Stepwise mutation of an antibody Fv against a DUF3006 domain-containing protein

The target was a DUF3006 domain-containing protein, or possibly a single domain of it. Its binding site was a largely acidic surface of strands and adjoining loops, which also carried an arginine and several hydrophobic side chains.

Target sequence: MKIKATIDRFEGYYAVLLVGEEEGIVDWPKNMLPSEAKEGEIITISMSIDKNETQRRRKRVEGLLDKLKNKNQG

Starting Fv sequence: VH: EVQLVQSGAEVKKPGSSVKVSCKASGYTFSDYYISWVRQAPGQGLEWMGEISPERDKAYYAQKFQGRVTITADESTSTAYMELSSLRSEDTAVYYCARFGLPPTEGGYWGQGTLVTVSS VL: NFMLTQPHSVSESPGKTVTISCTRSSGKIAYHYVQWYQQRPGSAPTTVIYRSNERPSGVPDRFSGSIDSSSNSASLTISGLKTEDEADYYCQSWDPKLRRFVFGGGTKLTVL

Computed backbone of the complex, before any changes:
């Protein structure tokens, strides 16, 4: 999924992004933009669900729960 | 904490200019836009424009384009608004404000500066 | 470019609840933040609501803000009204197309 946003301004820790055709205001941390980003520029935001990382984290949690169950049998 | 302190009241003749100052304290001046808003007696609030002190870039409401100049001096943490070709209809209280976008902590207002335009 | 329309005045008794509306004429109000300012006679405005429903430190929780997408309006609600709440109230929002802040016309609240 790709969407376009305009960087309206920077203030403090945040950028104001104007997202989509309605130009909805979104607070975005400045440190989560490319370091060269400037007010007035248009950025493309590409998003996808990271199924592999989601599964890895799920398995890590399951493993920790198993270790806690075995520890409690002692 | 955040304070915006404006210059004192002024009485001006038609056709002249006025320059109002707004000294900011309690935050990093260059990090935030400063807006100017006026309020004629008994009337509502009217946005005039804003400035980014960091970029030294001002933006103006269409109604005031060509008559208003907004500037900032980072060394003194002071914003200025100058309105030229004054008319009696310009009699108003002039406010500076740090509104914020995104509005993460609410806006801060100066105390206001009365400008009276009379012959 | 849009306007924000408020009732000219509202009144209510101490201890009761009042709601002040702010209707956006075009574009969707829910996609943009709405601020509310209180102005007592002879004083500068002060913020009572920002980001549509947030209170600055020091503003009592009897002040609340909300958005109604179906009527394209914001509301300021003040419960437990006190005589000190008597003031003018202005809504405000950003117009990104014209790069300007827009204020509503203001509402005079009388506590009687």
């Amino acid at each position: 999924m790709k969407i376009k946003a305009t960087i309206d301004r920077f203030e403090g820790y945040y950028a104001v992004l104007l997202v989509g055709e309605e130009e909805g205001i979104v607070d975005w941390p400045k440190n989560m933009l490319p370091s060269e980003a400037k007010e007035g520029e248009i950025i493309t935001i590409s998003m996808s669900i990271d199924k592999n990382e989601t599964q890895r984290r799920r398995k890590r949690v399951e493993g920790l729960l198993d270790k806690l169950k075995n520890k409690n049998q002692g | 904490e955040v304070q915006l302190v404006q210059s004192g009241a002024e009485v001006k003749k038609p056709g002249s200019s006025v320059k109002v100052s707004c000294k900011a304290s309690g935050y990093t001046f260059s990090d935030y836009y400063i807006s100017w808003v006026r309020q004629a007696p008994g009337q509502g609030l009217e946005w005039m424009g804003e400035i980014s002190p960091e970029r030294d870039k001002a933006y103006y409401a269409q109604k005031f384009q060509g008559r208003v100049t907004i500037t900032a001096d980072e060394s003194t943490s002071t914003a200025y608004m100058e309105l030229s070709s004054l008319r009696s209809e310009d009699t108003a209280v002039y406010y500076c404000a740090r509104f914020g976008l995104p509005p993460t902590e609410g806006g801060y207002w100066g105390q206001g500066t009365l400008v009276t335009v009379s012959s | 470019n849009f306007m924000l329309t408020q009732p000219h005045s509202v009144s209510e008794s101490p201890g009761k609840t009042v709601t002040i509306s702010c209707t956006r004429s075009s574009g969707k109000i829910a996609y943009h933040y709405v601020q509310w300012y209180q102005q007592r006679p002879g004083s500068a405005p002060t913020t009572v609501i920002y980001r549509s429903n947030e209170r600055p430190s020091g503003v009592p929780d009897r002040f609340s803000g909300s958005i109604d997408s179906s009527s394209n309006s914001a509301s300021l609600t003040i419960s437990g009204l006190k005589t000190e709440d008597e003031a003018d109230y202005y809504c405000q929002s950003w117009d990104p197309k014209l790069r300007r802040f827009v204020f509503g016309g203001g509402t005079k609240l009388t506590v009687l």

All structures and binding outcomes described here were computed, and none came from an assay. Numbering is sequential along each chain rather than by an antibody scheme, and antibody residues are labelled heavy or light. Each step mutated the incumbent, the best design up to that point.

In the starting model, the heavy chain met target R9, E11, G12, Y14, V16, D27 and E39. The light chain lay along target E22 to D27 and reached D8, R9 and L18.

The first step, heavy Y33W + light R51N, was predicted to impair binding. Heavy Y33 in CDR-H1 had packed against target R9, E11 and E39 and hydrogen-bonded to both glutamates, while light R51 in CDR-L2 had formed a salt bridge with target D27. The mutant could not be placed reliably on the target, so its contacts offered no explanation, and the starting design was retained.

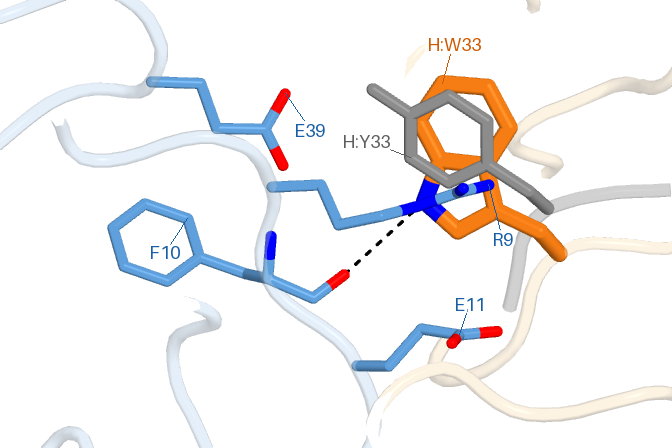
Heavy Y33W is shown near target R9, F10, E11 and E39, with the old side chain gray, the new one orange and target residues blue. The close-ups each come from a single predicted structure, whose polar contacts are dashed; the description keeps to bonds found in a majority of the models.

Light Y31F, in CDR-L1, left predicted binding unchanged. Phenylalanine lost the contact with target G24 but kept the packing against E22 and the main-chain hydrogen bond with I25. The hydroxyl therefore seemed dispensable, and the incumbent stood.

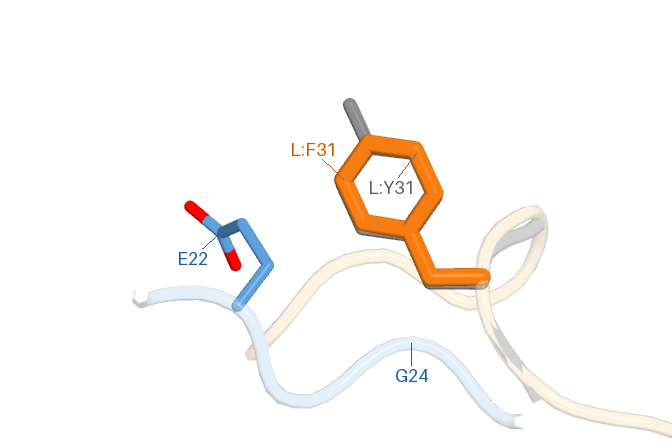
Light Y31F is shown beside target E22 and G24.

Light W94Y, in CDR-L3, was predicted to strengthen binding. Tryptophan had simply rested against target R9 and I25. Tyrosine kept those contacts, packed against target D8 and hydrogen-bonded to both D8 and R9. A phenolic hydroxyl can both donate and accept hydrogen bonds, which probably suited these neighbors of opposite charge. Nearby, light H32 and light R99 gained bonds to the target backbone, while light Y33 lost its bond to target D27. This variant became the incumbent.

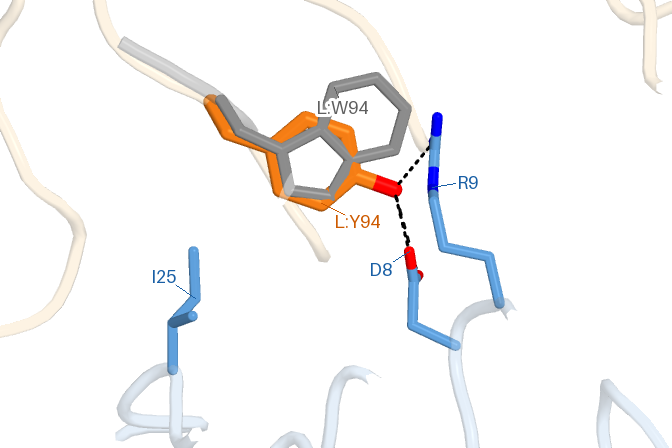
Light W94Y is shown with target D8, R9 and I25.

Predicted binding improved with heavy G100S + heavy P102T, both in CDR-H3. The glycine had only grazed target E11, and the proline had lain against target Y14, V16 and D27. Serine now hydrogen-bonded to target E11, while threonine made two hydrogen bonds to it, one involving backbone, and packed against target E11, Y14 and D27. Small donors around the glutamate plausibly outweighed the contacts that heavy Y33 lost with it. Both mutations were carried forward, although their contributions could not be separated.

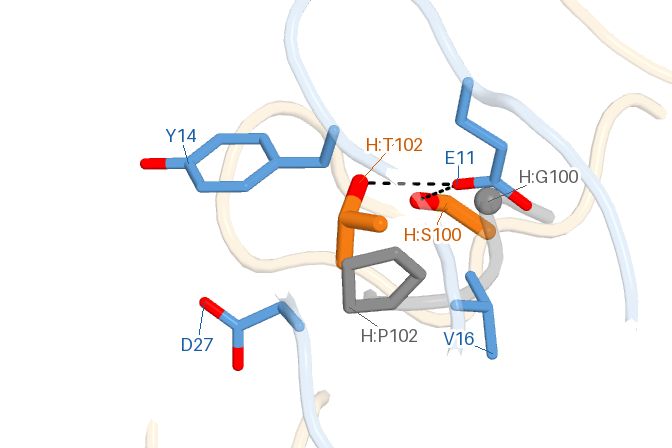
Heavy G100S + heavy P102T is shown with target E11, Y14, V16 and D27.

Heavy L101I, between those two positions, was predicted to be deleterious. Isoleucine preserved leucine's packing against target R9 and V16 and its backbone hydrogen bond to E11, and also reached I25. However, heavy T102 lost packing against target E11 and Y14, and heavy P103 against Y14. Branching close to the backbone may have disturbed the loop, and leucine was kept.

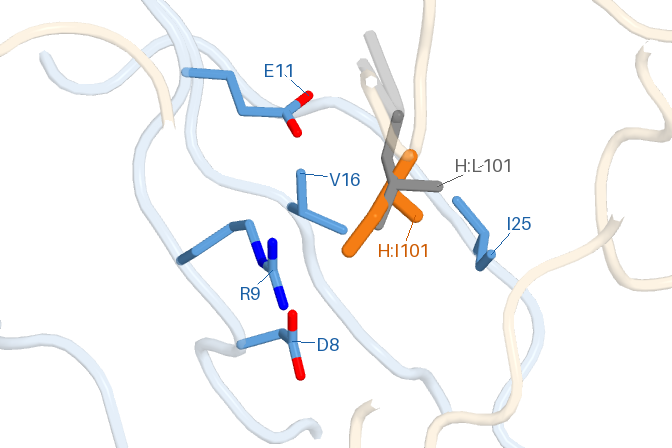
Heavy L101I is shown among target D8, R9, E11, V16 and I25.

The pair heavy P103K + light Y33G was predicted to be beneficial. In CDR-H3, proline's packing against target Y14 and D27 gave way to a backbone hydrogen bond from lysine to D27. In CDR-L1, glycine gave up the tyrosine's contact with target I25. Replacing proline frees a backbone NH, which may have mattered more than the added charge, since the lysine formed no salt bridge. Neither mutation was tested alone, and both entered the incumbent.

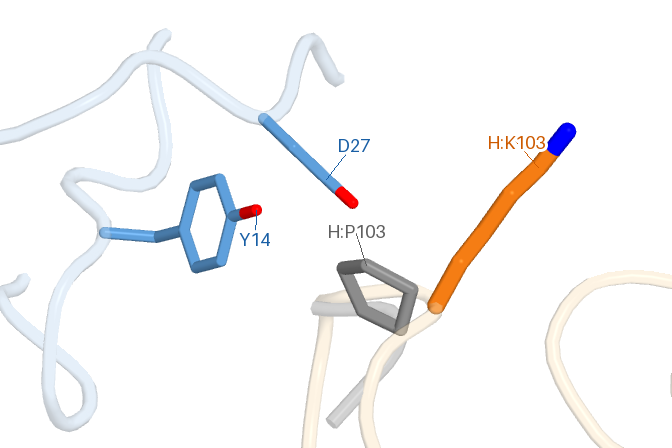
Heavy P103K is shown next to target Y14 and D27.

Light R99M, in CDR-L3, was predicted to be neutral and was not adopted. Arginine had formed a salt bridge with target D8 and bonded to its backbone, but also sat near the like charge of target R9. Methionine made no persistent contact. The lost attraction and the relieved repulsion may have roughly cancelled, although light R100 now approached target R9.

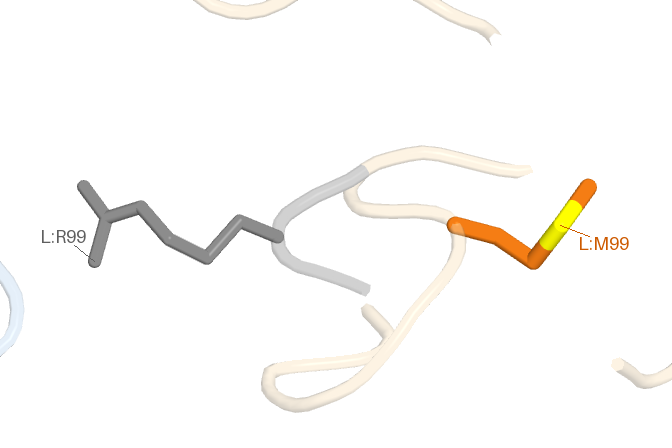
Light R99M is shown with the old binder laid onto the new pose, and no target residue is near enough to be drawn.

With heavy D31R, in CDR-H1, predicted binding was unchanged. Both residues packed against target G12 and shared a main-chain hydrogen bond with it, which may explain why charge reversal was tolerated. Arginine added a contact with target Y13, while light K97 lost its salt bridge to target E23. The incumbent was retained.

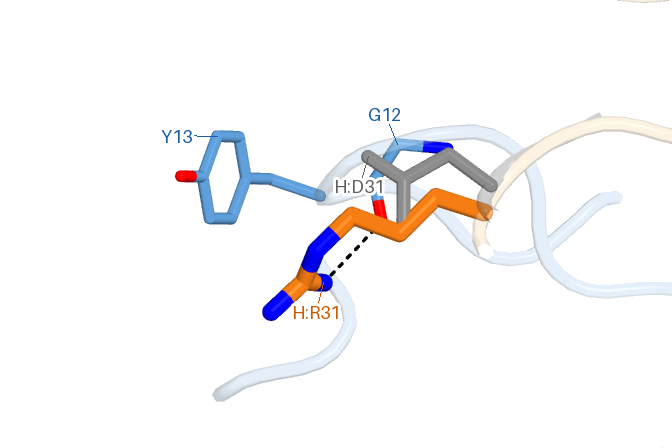
Heavy D31R is shown beside target G12 and Y13.

Heavy S100R + light R99H was predicted to weaken binding and was discarded. Despite its complementary charge, the new arginine scarcely reached target E11, to which serine had hydrogen-bonded. On the light chain, histidine exchanged the bonds with target D8 for one with target R9. Because methionine had been tolerated there, the loss of serine was the likelier cause, though this remained an inference.

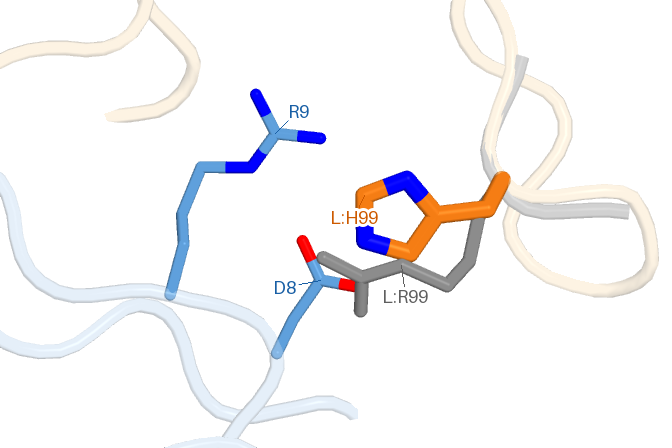
Light R99H is shown with target D8 and R9.

Predicted binding was reduced by heavy R55K + light Y94H. In CDR-H2, lysine reproduced arginine's packing and salt bridge with target E39. Histidine lost the tyrosine's hydrogen bonds and only brushed target D8, R9 and I25. The contacts suggested that the shorter ring lacked reach, although the pairing left this unproven. Neither mutation was kept.

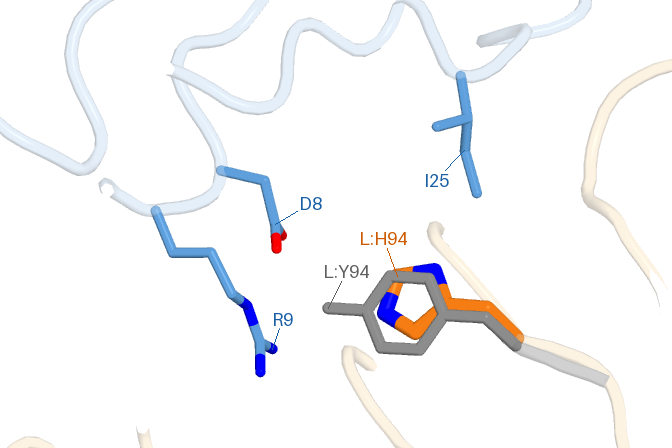
Light Y94H is shown near target D8, R9 and I25.

Light R51G + light R99L was predicted to be neutral, and the incumbent stood. The salt bridges to target D27 and D8 both disappeared, with glycine making no lasting contact and leucine only skimming target D8 and L18. These ion pairs apparently contributed little net benefit, as is common when charged groups must give up water to meet.

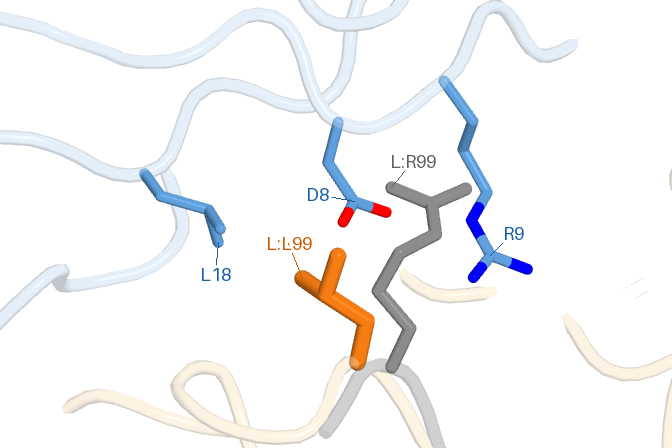
Light R99L is shown with target D8, R9 and L18.

Heavy S100G + light Y94W, which restored two starting residues, was predicted to impair binding severely. Glycine lost serine's hydrogen bond to target E11. Tryptophan packed only against target I25, without the bonds to D8 and R9, and light R99 lost its bond to the target D8 backbone. The large decline was consistent with weakening two polar anchors at once, and the variant was dropped.

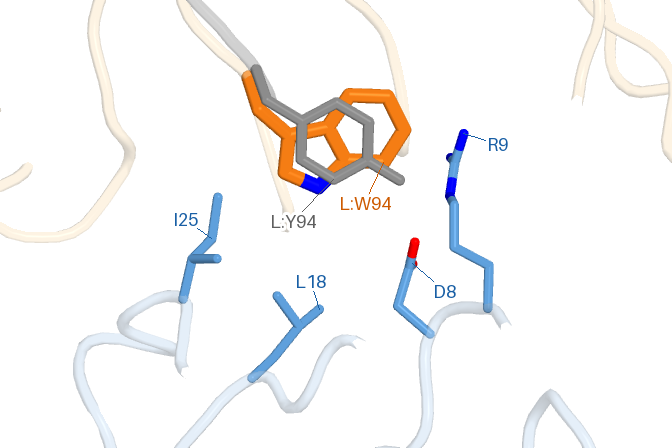
Light Y94W is shown among target D8, R9, L18 and I25.

Light P96K, in CDR-L3, reduced predicted binding. Lysine packed against target L18 and E23 as proline had, but neighboring light K97 lost its salt bridge to E23. Packing of heavy T104 against target Y14 and of light Y31 against target G24 also lapsed. Proline, which was retained, may have held the loop in a favorable shape.

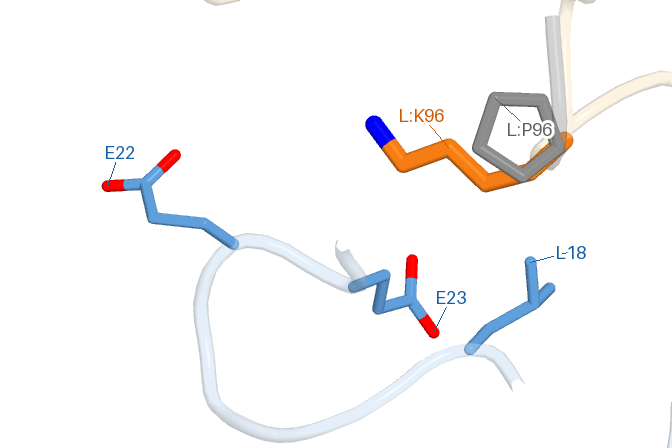
Light P96K is shown with target L18, E22 and E23.

Predicted binding was unchanged by light K28N, in CDR-L1. Lysine and asparagine each made only marginal contact with target E22, suggesting a peripheral position. The mutation was not carried forward.

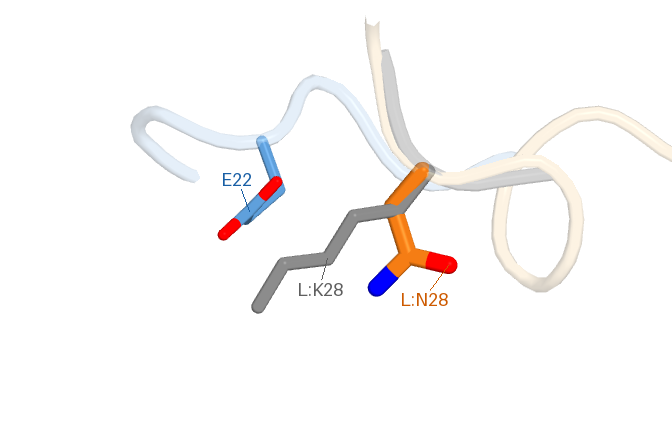
Light K28N is shown near target E22.

Heavy S52I + light Y94N was predicted to weaken binding greatly. In CDR-H2, serine's faint contact with target E39 vanished with isoleucine. Asparagine lost the tyrosine's bonds to target D8 and R9 and hardly reached I25, while light K97 lost its salt bridge to target E23. Polarity without length seemed insufficient at light position 94, although the bulkier isoleucine could also have contributed. The variant was set aside.

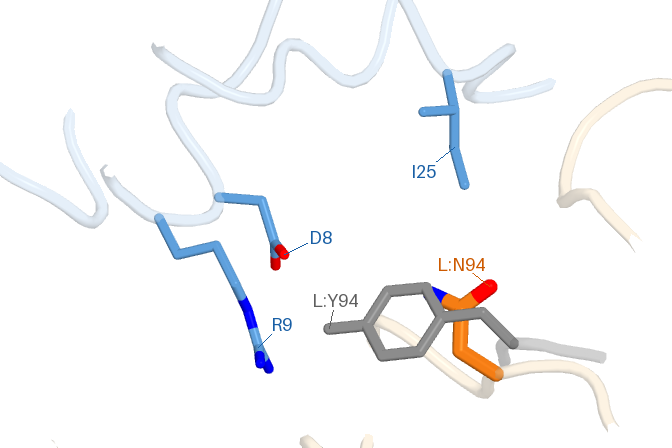
Light Y94N is shown with target D8, R9 and I25.

The best design overall was therefore the incumbent from the sixth step, carrying heavy G100S + heavy P102T + heavy P103K + light Y33G + light W94Y. Its predicted binding was greatly improved over the start, and its interface was modelled with moderate confidence.

Final Fv sequence: VH: EVQLVQSGAEVKKPGSSVKVSCKASGYTFSDYYISWVRQAPGQGLEWMGEISPERDKAYYAQKFQGRVTITADESTSTAYMELSSLRSEDTAVYYCARFSLTKTEGGYWGQGTLVTVSS VL: NFMLTQPHSVSESPGKTVTISCTRSSGKIAYHGVQWYQQRPGSAPTTVIYRSNERPSGVPDRFSGSIDSSSNSASLTISGLKTEDEADYYCQSYDPKLRRFVFGGGTKLTVL

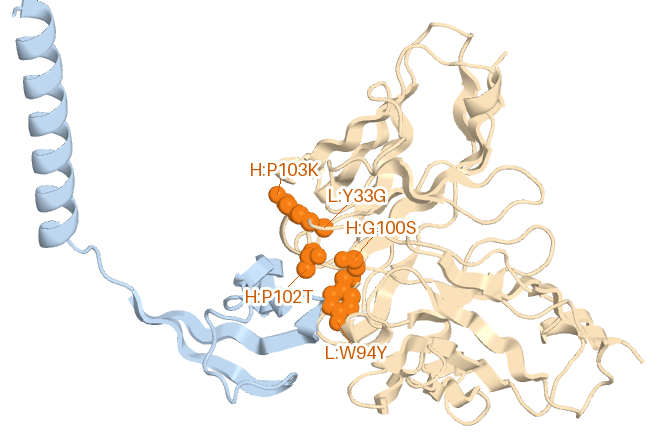
The final complex is shown with the target pale blue, the binder pale orange and the side chains that differ from the start as orange spheres.

Taken together, the predictions favored well-placed hydrogen bonds over added positive charge on this acidic target. The clearest preference was for tyrosine at light 94, long enough to bond with target D8 and R9 while packing against I25. In CDR-H3, they favored small hydroxyl side chains at heavy 100 and 102 around target E11, leucine at heavy 101, and a backbone donor at heavy 103 facing target D27, accompanied by glycine at light 33. Of these, only the leucine preference was tested alone. Heavy Y33, E50 and R55 completed the modelled interface around target R9 and E39, although their individual importance was not established.

The side chains at heavy 31 and light 28, 31, 51 and 99 each tolerated at least one replacement. The predictions argued against tryptophan or shorter polar residues at light 94, glycine or arginine at heavy 100, isoleucine at heavy 101, lysine in place of light P96 and, less certainly, tryptophan at heavy 33.